The target is the effector-binding domain of a transcription activator from Gammaproteobacteria. Its site combines helices, strands and loops, with aromatic and aliphatic side chains lying beside acidic ones.

Target sequence: MDIRHNEGFSVTGFTVRTCNLSEQEASTAKIASLWQHFYQQASAHLEAQSSVYGVYSNYESDVSGKYDLTVGATSMSPDCLNGQVELAVPAGKYLVFSAKGEMPAAVINLWQEIWTYFADSDCLHKRAYSYDYERYLDDSSVEICIAID

The starting design, an 89-residue minibinder: QSEFDRKIEKAKEDFEKVLRDYERDFREALRRADGDDPAAVARIRRRFEQFQQIANIQFRHFFFFLFFFPDRRRRRRRRAGRRRARRRQ

Backbone model:
């Protein structure tokens, strides 16, 4: 992982508010339907240079509370979506973790690495719980950017 | 059967391996804690529960990813090339 000062950017997509506990039950889960909705509308309109993002924001507290998830992309015509939002992700300091491999194992293992890193009592960084995001470069490459103080 | 079915089965196998590997690490962490500090044991259990929650969420949404990524890049390049050649005005 690397410390990086990332530039601000915007994604076009859709947002839900949820929490990890409610995502464990089909009757309350929203994330899978959010991804399905985005891909059904956007998949034919994504360009080769587009990156697909899952952006976590508006944290109520930490990972145990409510947050917004925005699923969207860059470099996409806004005319192809209906009911979309634009989310501006601010410039800031991030710890960047990267993985290549078969999905979903690659991204799941990457989150485990991140959680292990910040659970260490000697960790030099604190999560800001402002904006965190998954950036999918292709079907086997992902970056996860964690905002730090 | 189909290439899609094969990808689904591979994703399930990979997901199950990730969970098994993490469960092994969880059991080792509990063994090292040895039950001497109930607060430490509770923290380890909570971290395992949180990881399982995240892993389940990621697995469910990546089912839909399997529809898109392998074919999206190849199909879009071919379609884009054909469309650009015909639609350039």
């Amino acid at each position: 992982m690397d410390i990086r000062h990332n530039e601000g950017f915007s994604v076009t997509g859709f947002t839900v508010r949820t929490c990890n506990l409610s995502e464990q039950e089909a009757s309350t889960a929203k994330i899978a339907s959010l991804w399905q909705h985005f891909y059904q509308q956007a998949s034919a309109h994504l360009e080769a240079q587009s990156s697909v993002y899952g952006v976590y924001s508006n944290y109520e507290s930490d990972v145990s509370g409510k947050y917004d998830l925005t699923v969207g992309a860059t470099s996409m015509s806004p005319d192809c979506l209906n009911g979309q939002v634009e989310l501006a992700v601010p410039a800031g300091k991030y710890l960047v973790f990267s993985a290549k491999g078969e999905m979903p194992a690659a991204v799941i293992n990457l989150w485990q690495e991140i959680w292990t890193y910040f659970a260490d009592s000697d960790c030099l960084h604190k999560r800001a719980y402002s904006y965190d995001y998954e950036r999918y470069l292709d079907d086997s490459s992902v970056e996860i950017c964690i905002a730090i103080d | 059967q189909s290439e899609f079915d094969r990808k689904i089965e591979k994703a399930k196998e990979d997901f199950e391996k990730v969970l098994r590997d993490y469960e092994r690490d969880f059991r080792e962490a509990l063994r090292r804690a040895d039950g001497d500090d109930p607060a430490a044991v509770a923290r380890i259990r909570r971290r395992f529960e949180q990881f399982q929650q995240i892993a389940n969420i990621q697995f469910r949404h990546f089912f839909f990813f399997l529809f898109f990524f392998p074919d999206r890049r190849r199909r879009r390049r071919r379609r884009a090339g054909r469309r650009r050649a015909r639609r350039r005005q």

The binder meets the site mainly through its second helix. Each step makes substitutions in the baseline, the best binder so far. All structures and effects on binding come from computational prediction, not measurement.

Suppose p.Arg60Gln were present. Would we expect a poorer binder?

Prediction: No, about as good as before. Binder Arg60 hydrogen-bonds to the backbone of target Glu23, whereas glutamine only grazes target Ala32. That bond appears dispensable.

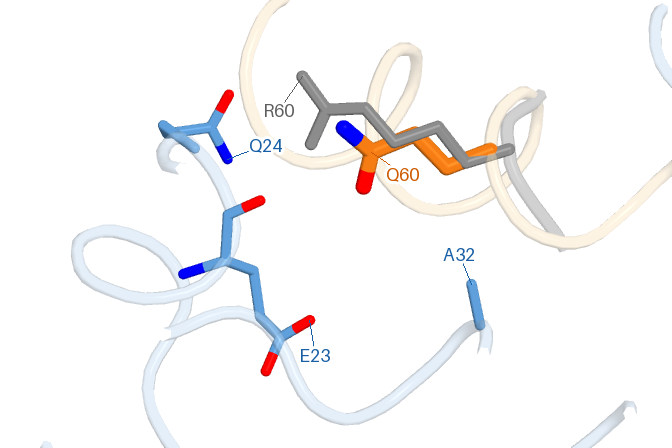
p.Arg60Gln near target Glu23, Gln24 and Ala32, with the old side chain gray, the new one orange and target residues blue. Only one of the repeated predictions is pictured each time, with dashes for its possible hydrogen bonds; a bond that most other predictions lack is treated as absent in the text.

How do p.Gln53Thr, p.Phe64Thr and p.Arg76Trp together look for modelled binding?

Prediction: Poor; binding deteriorates. In the baseline, Gln53 lies against target Asn20 and Gln24, Phe64 covers target Ala32, and Arg76 hardly reaches the target. The variant has no reliable placement. The shorter threonines may lose packing, but the three effects cannot be separated.

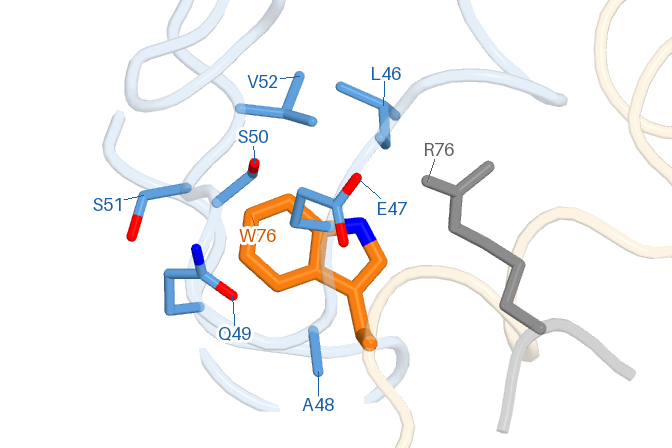
p.Arg76Trp near target Leu46 and Glu47, with the variant overlaid on the earlier pose.

How does predicted binding shift, if at all, with p.Ile57Ser, p.His61Tyr and p.Arg72Leu?

Prediction: It shifts downward. Ile57 rests on target Asn20, Glu23 and Ile31, His61 hydrogen-bonds to target Trp35, and Arg72 touches target Leu46. The new arrangement is uncertain. Serine could leave a gap, or tyrosine could crowd its neighbors.

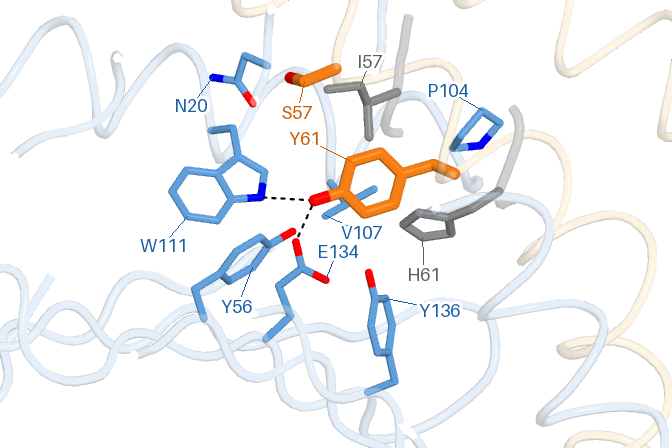
p.His61Tyr and p.Ile57Ser with target Asn20, Trp111, Glu134 and Tyr136.

Is the p.Leu66Phe variant predicted to be the better binder?

Prediction: No, comparable. Leu66 has no consistent partner, while phenylalanine reaches target Met103. Binder Arg72 meanwhile leaves target Leu46, and the added packing brings no net benefit.

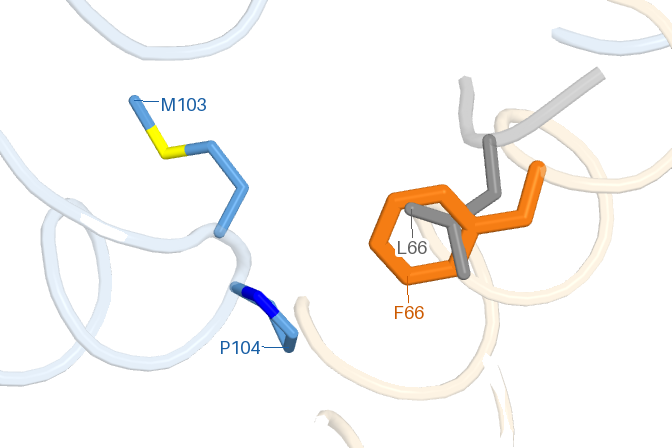
p.Leu66Phe beside target Met103 and Pro104.

Suppose the first helix carried p.Val18Asp. Would we expect a poorer binder?

Prediction: Yes, a poorer one. Val18 sits on target Ala105 and Ile108, and the variant finds no convincing fit. Pressing a carboxylate against nonpolar groups probably costs it water without offering a partner.

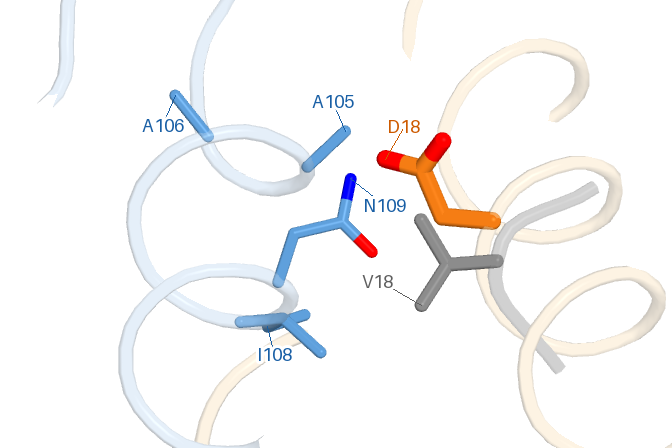
p.Val18Asp near target Ala105 and Ile108, with the variant overlaid on the earlier pose.

What is the outlook with p.Phe51Asn, p.Arg60Asn and p.Pro70Arg?

Prediction: Poor; modelled binding weakens. Phe51 covers target Ile108 and Gln112, while Pro70 has no lasting contact. The variant's position is unresolved. Since position 60 tolerates glutamine, the missing phenyl ring is a plausible, unproven cause.

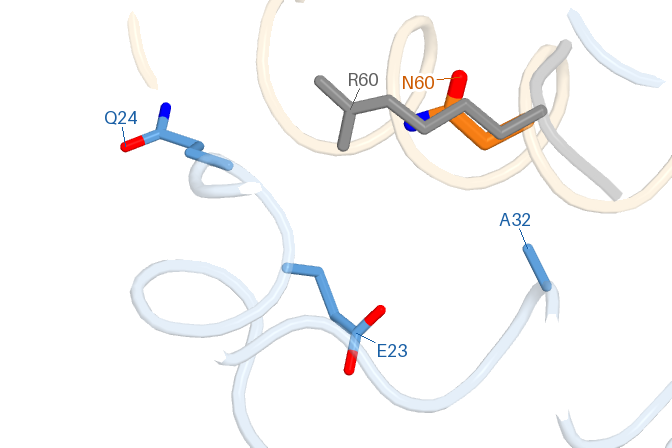
p.Arg60Asn near target Glu23, Gln24 and Ala32.

Can you tell which way computed binding moves with p.Ala55Arg, p.Gln58Glu and p.Phe68Met?

Prediction: It moves down. Ala55 touches target Ile108, Gln58 hydrogen-bonds to target Glu134, and Phe68 leans on target Tyr39. No dependable complex emerges. Arginine may be too bulky, and glutamate may repel Glu134, though neither is tested alone.

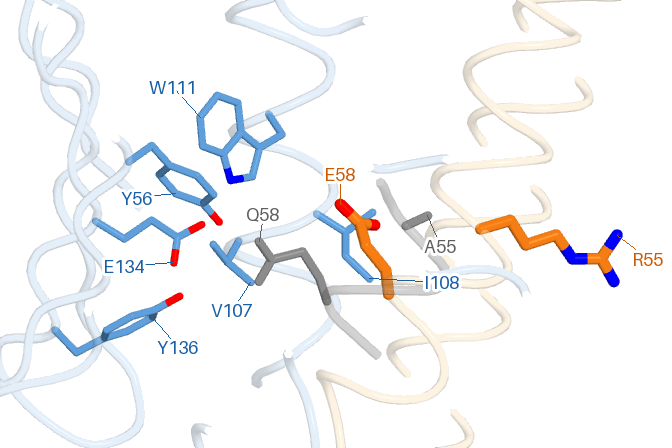
p.Gln58Glu and p.Ala55Arg near target Ile108, Trp111 and Glu134, with the variant overlaid on the earlier pose.

Is a variant with p.Tyr22Val, p.Arg60Ile and p.Phe68Trp predicted to bind better?

Prediction: No, worse. The original residues meet target Gln112, Glu23 and Tyr39, respectively. With all three reshaped, the binder cannot be placed reliably, and the contacts do not single out a cause.

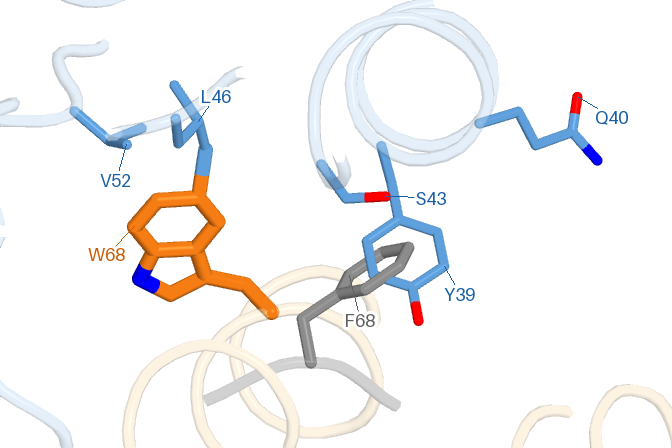
p.Phe68Trp near target Tyr39, Ser43 and Leu46.

Suppose we introduce p.Phe69Ala. Would the modelled binder be poorer?

Prediction: Yes, poorer. Phe69, in the loop after the second helix, lies against target Asp138 and Asp139. With only a methyl group left, the docking becomes uncertain, suggesting that the ring helps anchor this end.

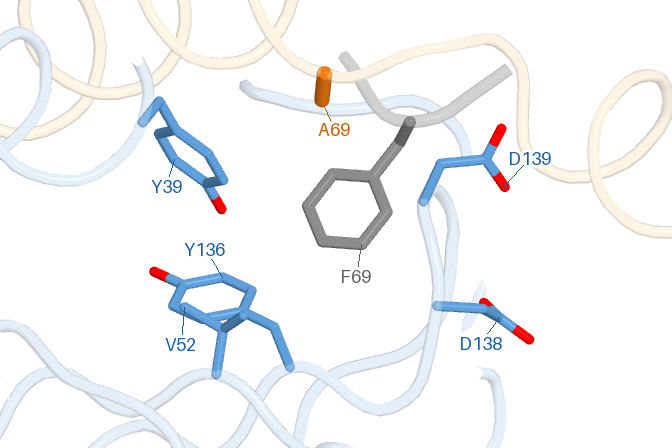
p.Phe69Ala near target Val52, Asp138 and Asp139.

How do p.Arg47Asn, p.Arg60Ser and p.His61Phe look for predicted binding?

Prediction: Unfavorable; binding declines. Arg47 touches target Ala119, Arg60 bonds to target Glu23, and His61 to target Trp35. The variant has no clear placement. Phenylalanine cannot keep histidine's hydrogen bond, which may matter, but the other substitutions could contribute.

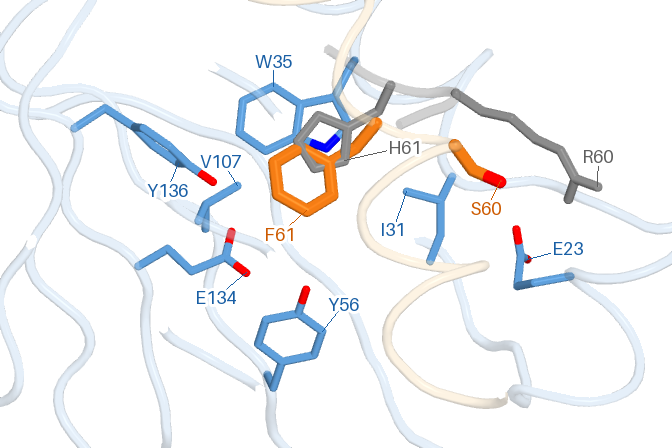
p.His61Phe and p.Arg60Ser near target Glu23, Trp35 and Glu134.

Does computed binding shift with p.Asn56Glu?

Prediction: It shifts downward. Asn56 hydrogen-bonds to target Gln24, and the variant lacks a trustworthy pose. Glutamate is longer and charged, and may be unwelcome near target Glu23.

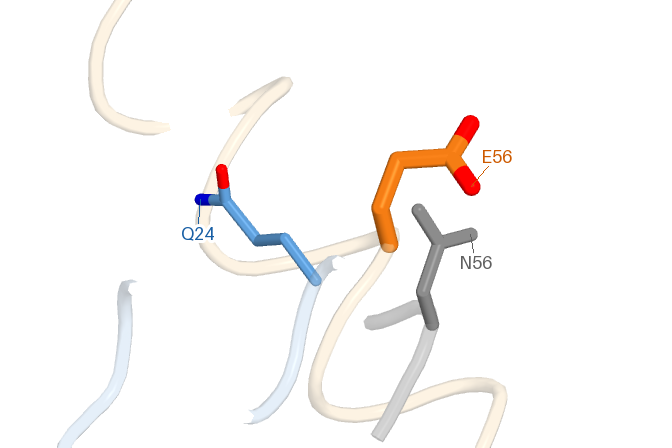
p.Asn56Glu beside target Gln24.

Is the variant with p.Asp14Leu, p.Arg47Leu and p.Phe64His predicted to be better?

Prediction: No, comparable. Leu14 packs against target Glu102, where aspartate placed a like charge. Position 47 moves from target Ala119 to Trp115, and position 64 from target Ala32 to Gln36. Any relief of repulsion yields no overall gain.

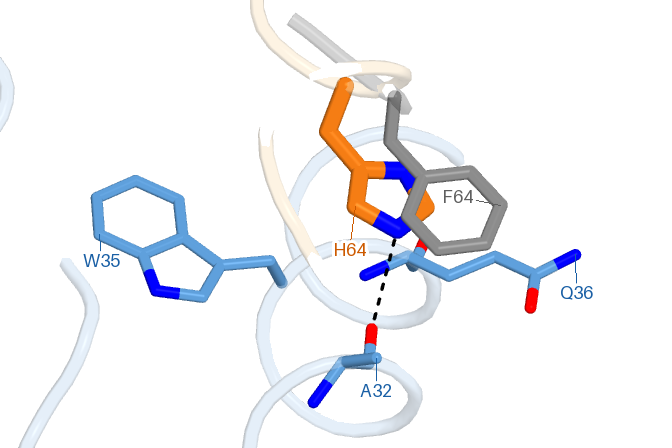
p.Phe64His near target Ala32, Trp35 and Gln36.

Suppose p.His61Lys were present. Would we expect a poorer binder?

Prediction: No, a far better one. Lysine gives up histidine's hydrogen bond to target Trp35 but still lies against that ring, adding a salt bridge to target Glu134 and a hydrogen bond to target Tyr136. Its flexible chain and charged tip seem to suit an aromatic wall ending in an acid, a pairing that tyrosine and phenylalanine cannot offer. Binder Lys10 also gains a salt bridge to target Glu102. This variant becomes the baseline.

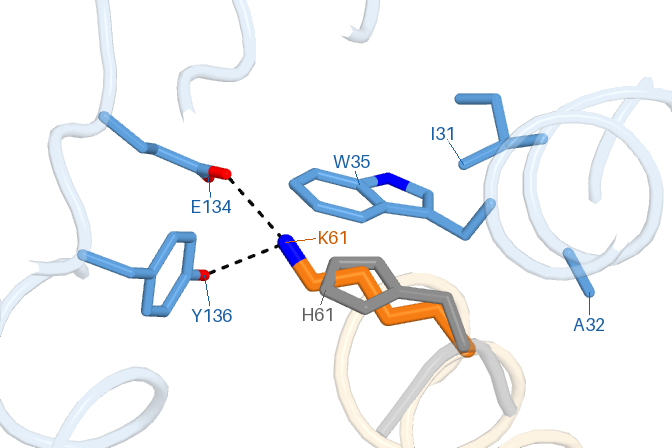
p.His61Lys with target Trp35, Glu134 and Tyr136.

How does p.Phe64Pro look for modelled binding?

Prediction: Very poor; binding deteriorates sharply. Contact moves from target Ala32 to Gln36, and binder Arg47 and Phe51 lose interactions with target Trp115. Histidine made the same switch to Gln36 in a harmless combination, so the likelier problem is proline distorting the main binding helix.

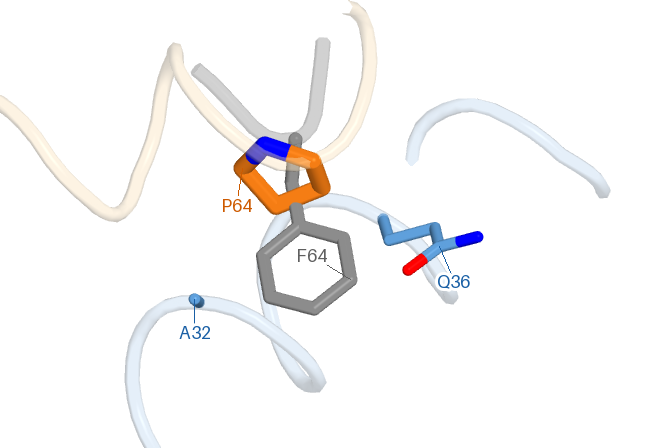
p.Phe64Pro near target Ala32 and Gln36.

Which way, if any, does predicted binding go with p.Asp14Ala, p.Tyr22Glu and p.Phe68Leu?

Prediction: It goes up. Ala14 removes the like charge beside target Glu102, and Glu22 hydrogen-bonds to target Gln112, where tyrosine only packed. Phe68 touches target Gln36 in this baseline, while Leu68 nestles among target Trp35, Phe38 and Tyr39, whose rings should suit it. The binder also repositions, so no single substitution earns the credit. All three enter the baseline.

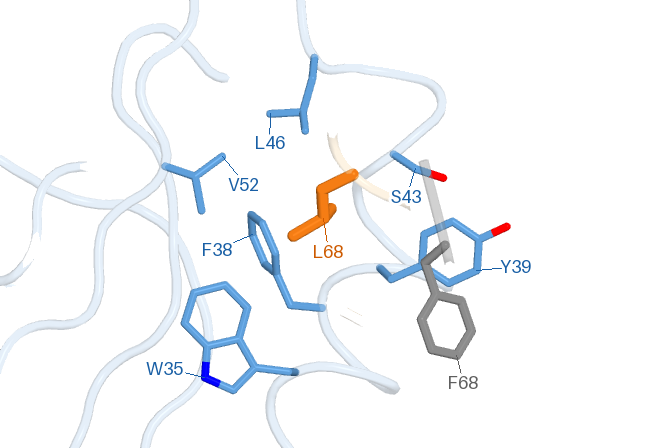
p.Phe68Leu among target Trp35, Phe38 and Tyr39, with the old binder overlaid on the new pose.

Is a variant with p.Lys10Arg, p.Phe15Tyr and p.Phe67Lys predicted to be better?

Prediction: Yes, better. Arg10 keeps the salt bridge to target Glu102, Tyr15 extends its packing from target Ile108 to Pro104 as well, and Lys67 still rests on target Tyr39. Broader ring contact may help, though it is not isolated. All three are carried forward.

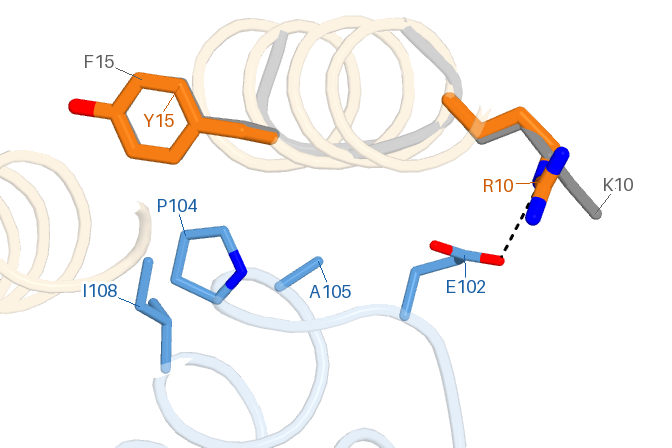
p.Phe15Tyr and p.Lys10Arg with target Glu102, Pro104 and Ile108.

Suppose we add p.Val18Leu. Would we expect a poorer binder?

Prediction: No, about the same. Valine touches target Ala105, and leucine also reaches target Ile108 and Asn109, but binder Tyr15 loses target Pro104. Given the aspartate result, nonpolar character seems to matter more than size.

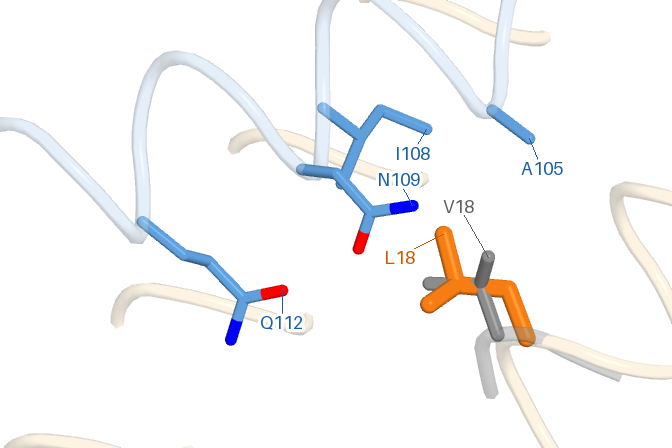
p.Val18Leu near target Ala105, Ile108 and Asn109.

How do p.Asn56Thr, p.Phe62Met and p.Phe65Ile look for computed binding?

Prediction: Unremarkable, with binding little changed. Thr56 loses the hydrogen bond to target Gln24, so glutamate's earlier penalty may reflect its charge or length. Met62 adds target Met103 to its Pro104 contact, while Ile65 keeps target Trp35 and Tyr136 but releases Met103 and Asp139. The baseline stands.

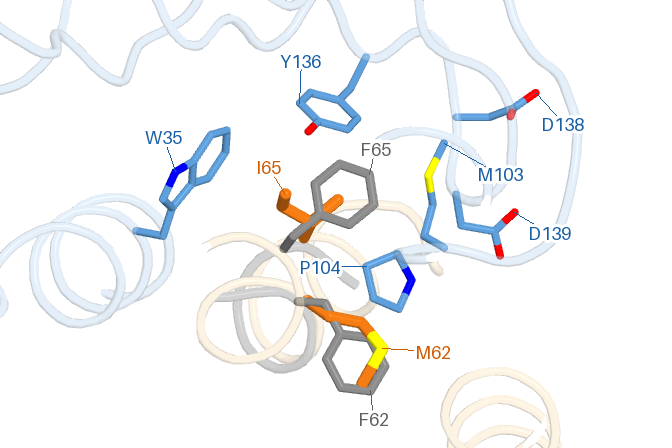
p.Phe65Ile and p.Phe62Met with target Trp35, Met103, Pro104 and Tyr136.

The best design carries p.Lys10Arg, p.Asp14Ala, p.Phe15Tyr, p.Tyr22Glu, p.His61Lys, p.Phe67Lys and p.Phe68Leu. It is predicted to bind far better than the start, with a confidently modelled interface.

Its sequence: QSEFDRKIERAKEAYEKVLRDEERDFREALRRADGDDPAAVARIRRRFEQFQQIANIQFRKFFFFLKLFPDRRRRRRRRAGRRRARRRQ

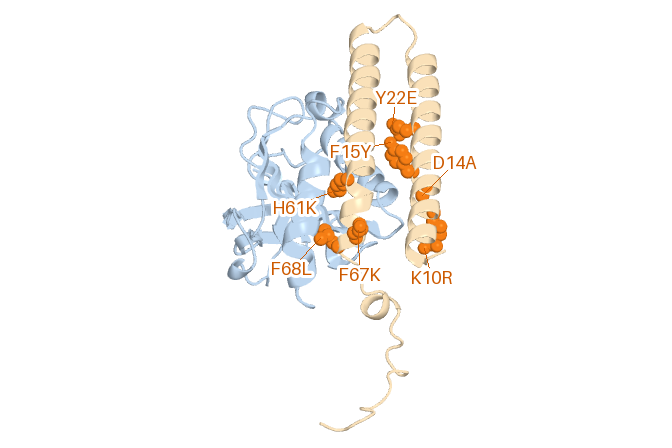
The final complex, with the target pale blue, the binder pale orange and side chains that differ from the start as orange spheres.

What does this target want from a binder? The predictions most clearly favor lysine at binder position 61, lying along target Trp35 and reaching Glu134 and Tyr136. They also favor a nonpolar residue at 18 against target Ala105, and bulk at 69 against target Val52, Asp138 and Asp139.

With less direct evidence, they favor hydrophobic binder residues at 51, 57 and 68, facing target Ile108, Ile31 and the Trp35 to Tyr39 region, respectively. Binder Tyr15 covers target Pro104, Gln58 and Glu22 supply hydrogen bonds, and a positive residue at 10 with a neutral one at 14 suits target Glu102. The predictions disfavor aspartate at binder position 18, glutamate at 56, alanine at 69 and especially proline at 64, within the helix that carries most of the interface.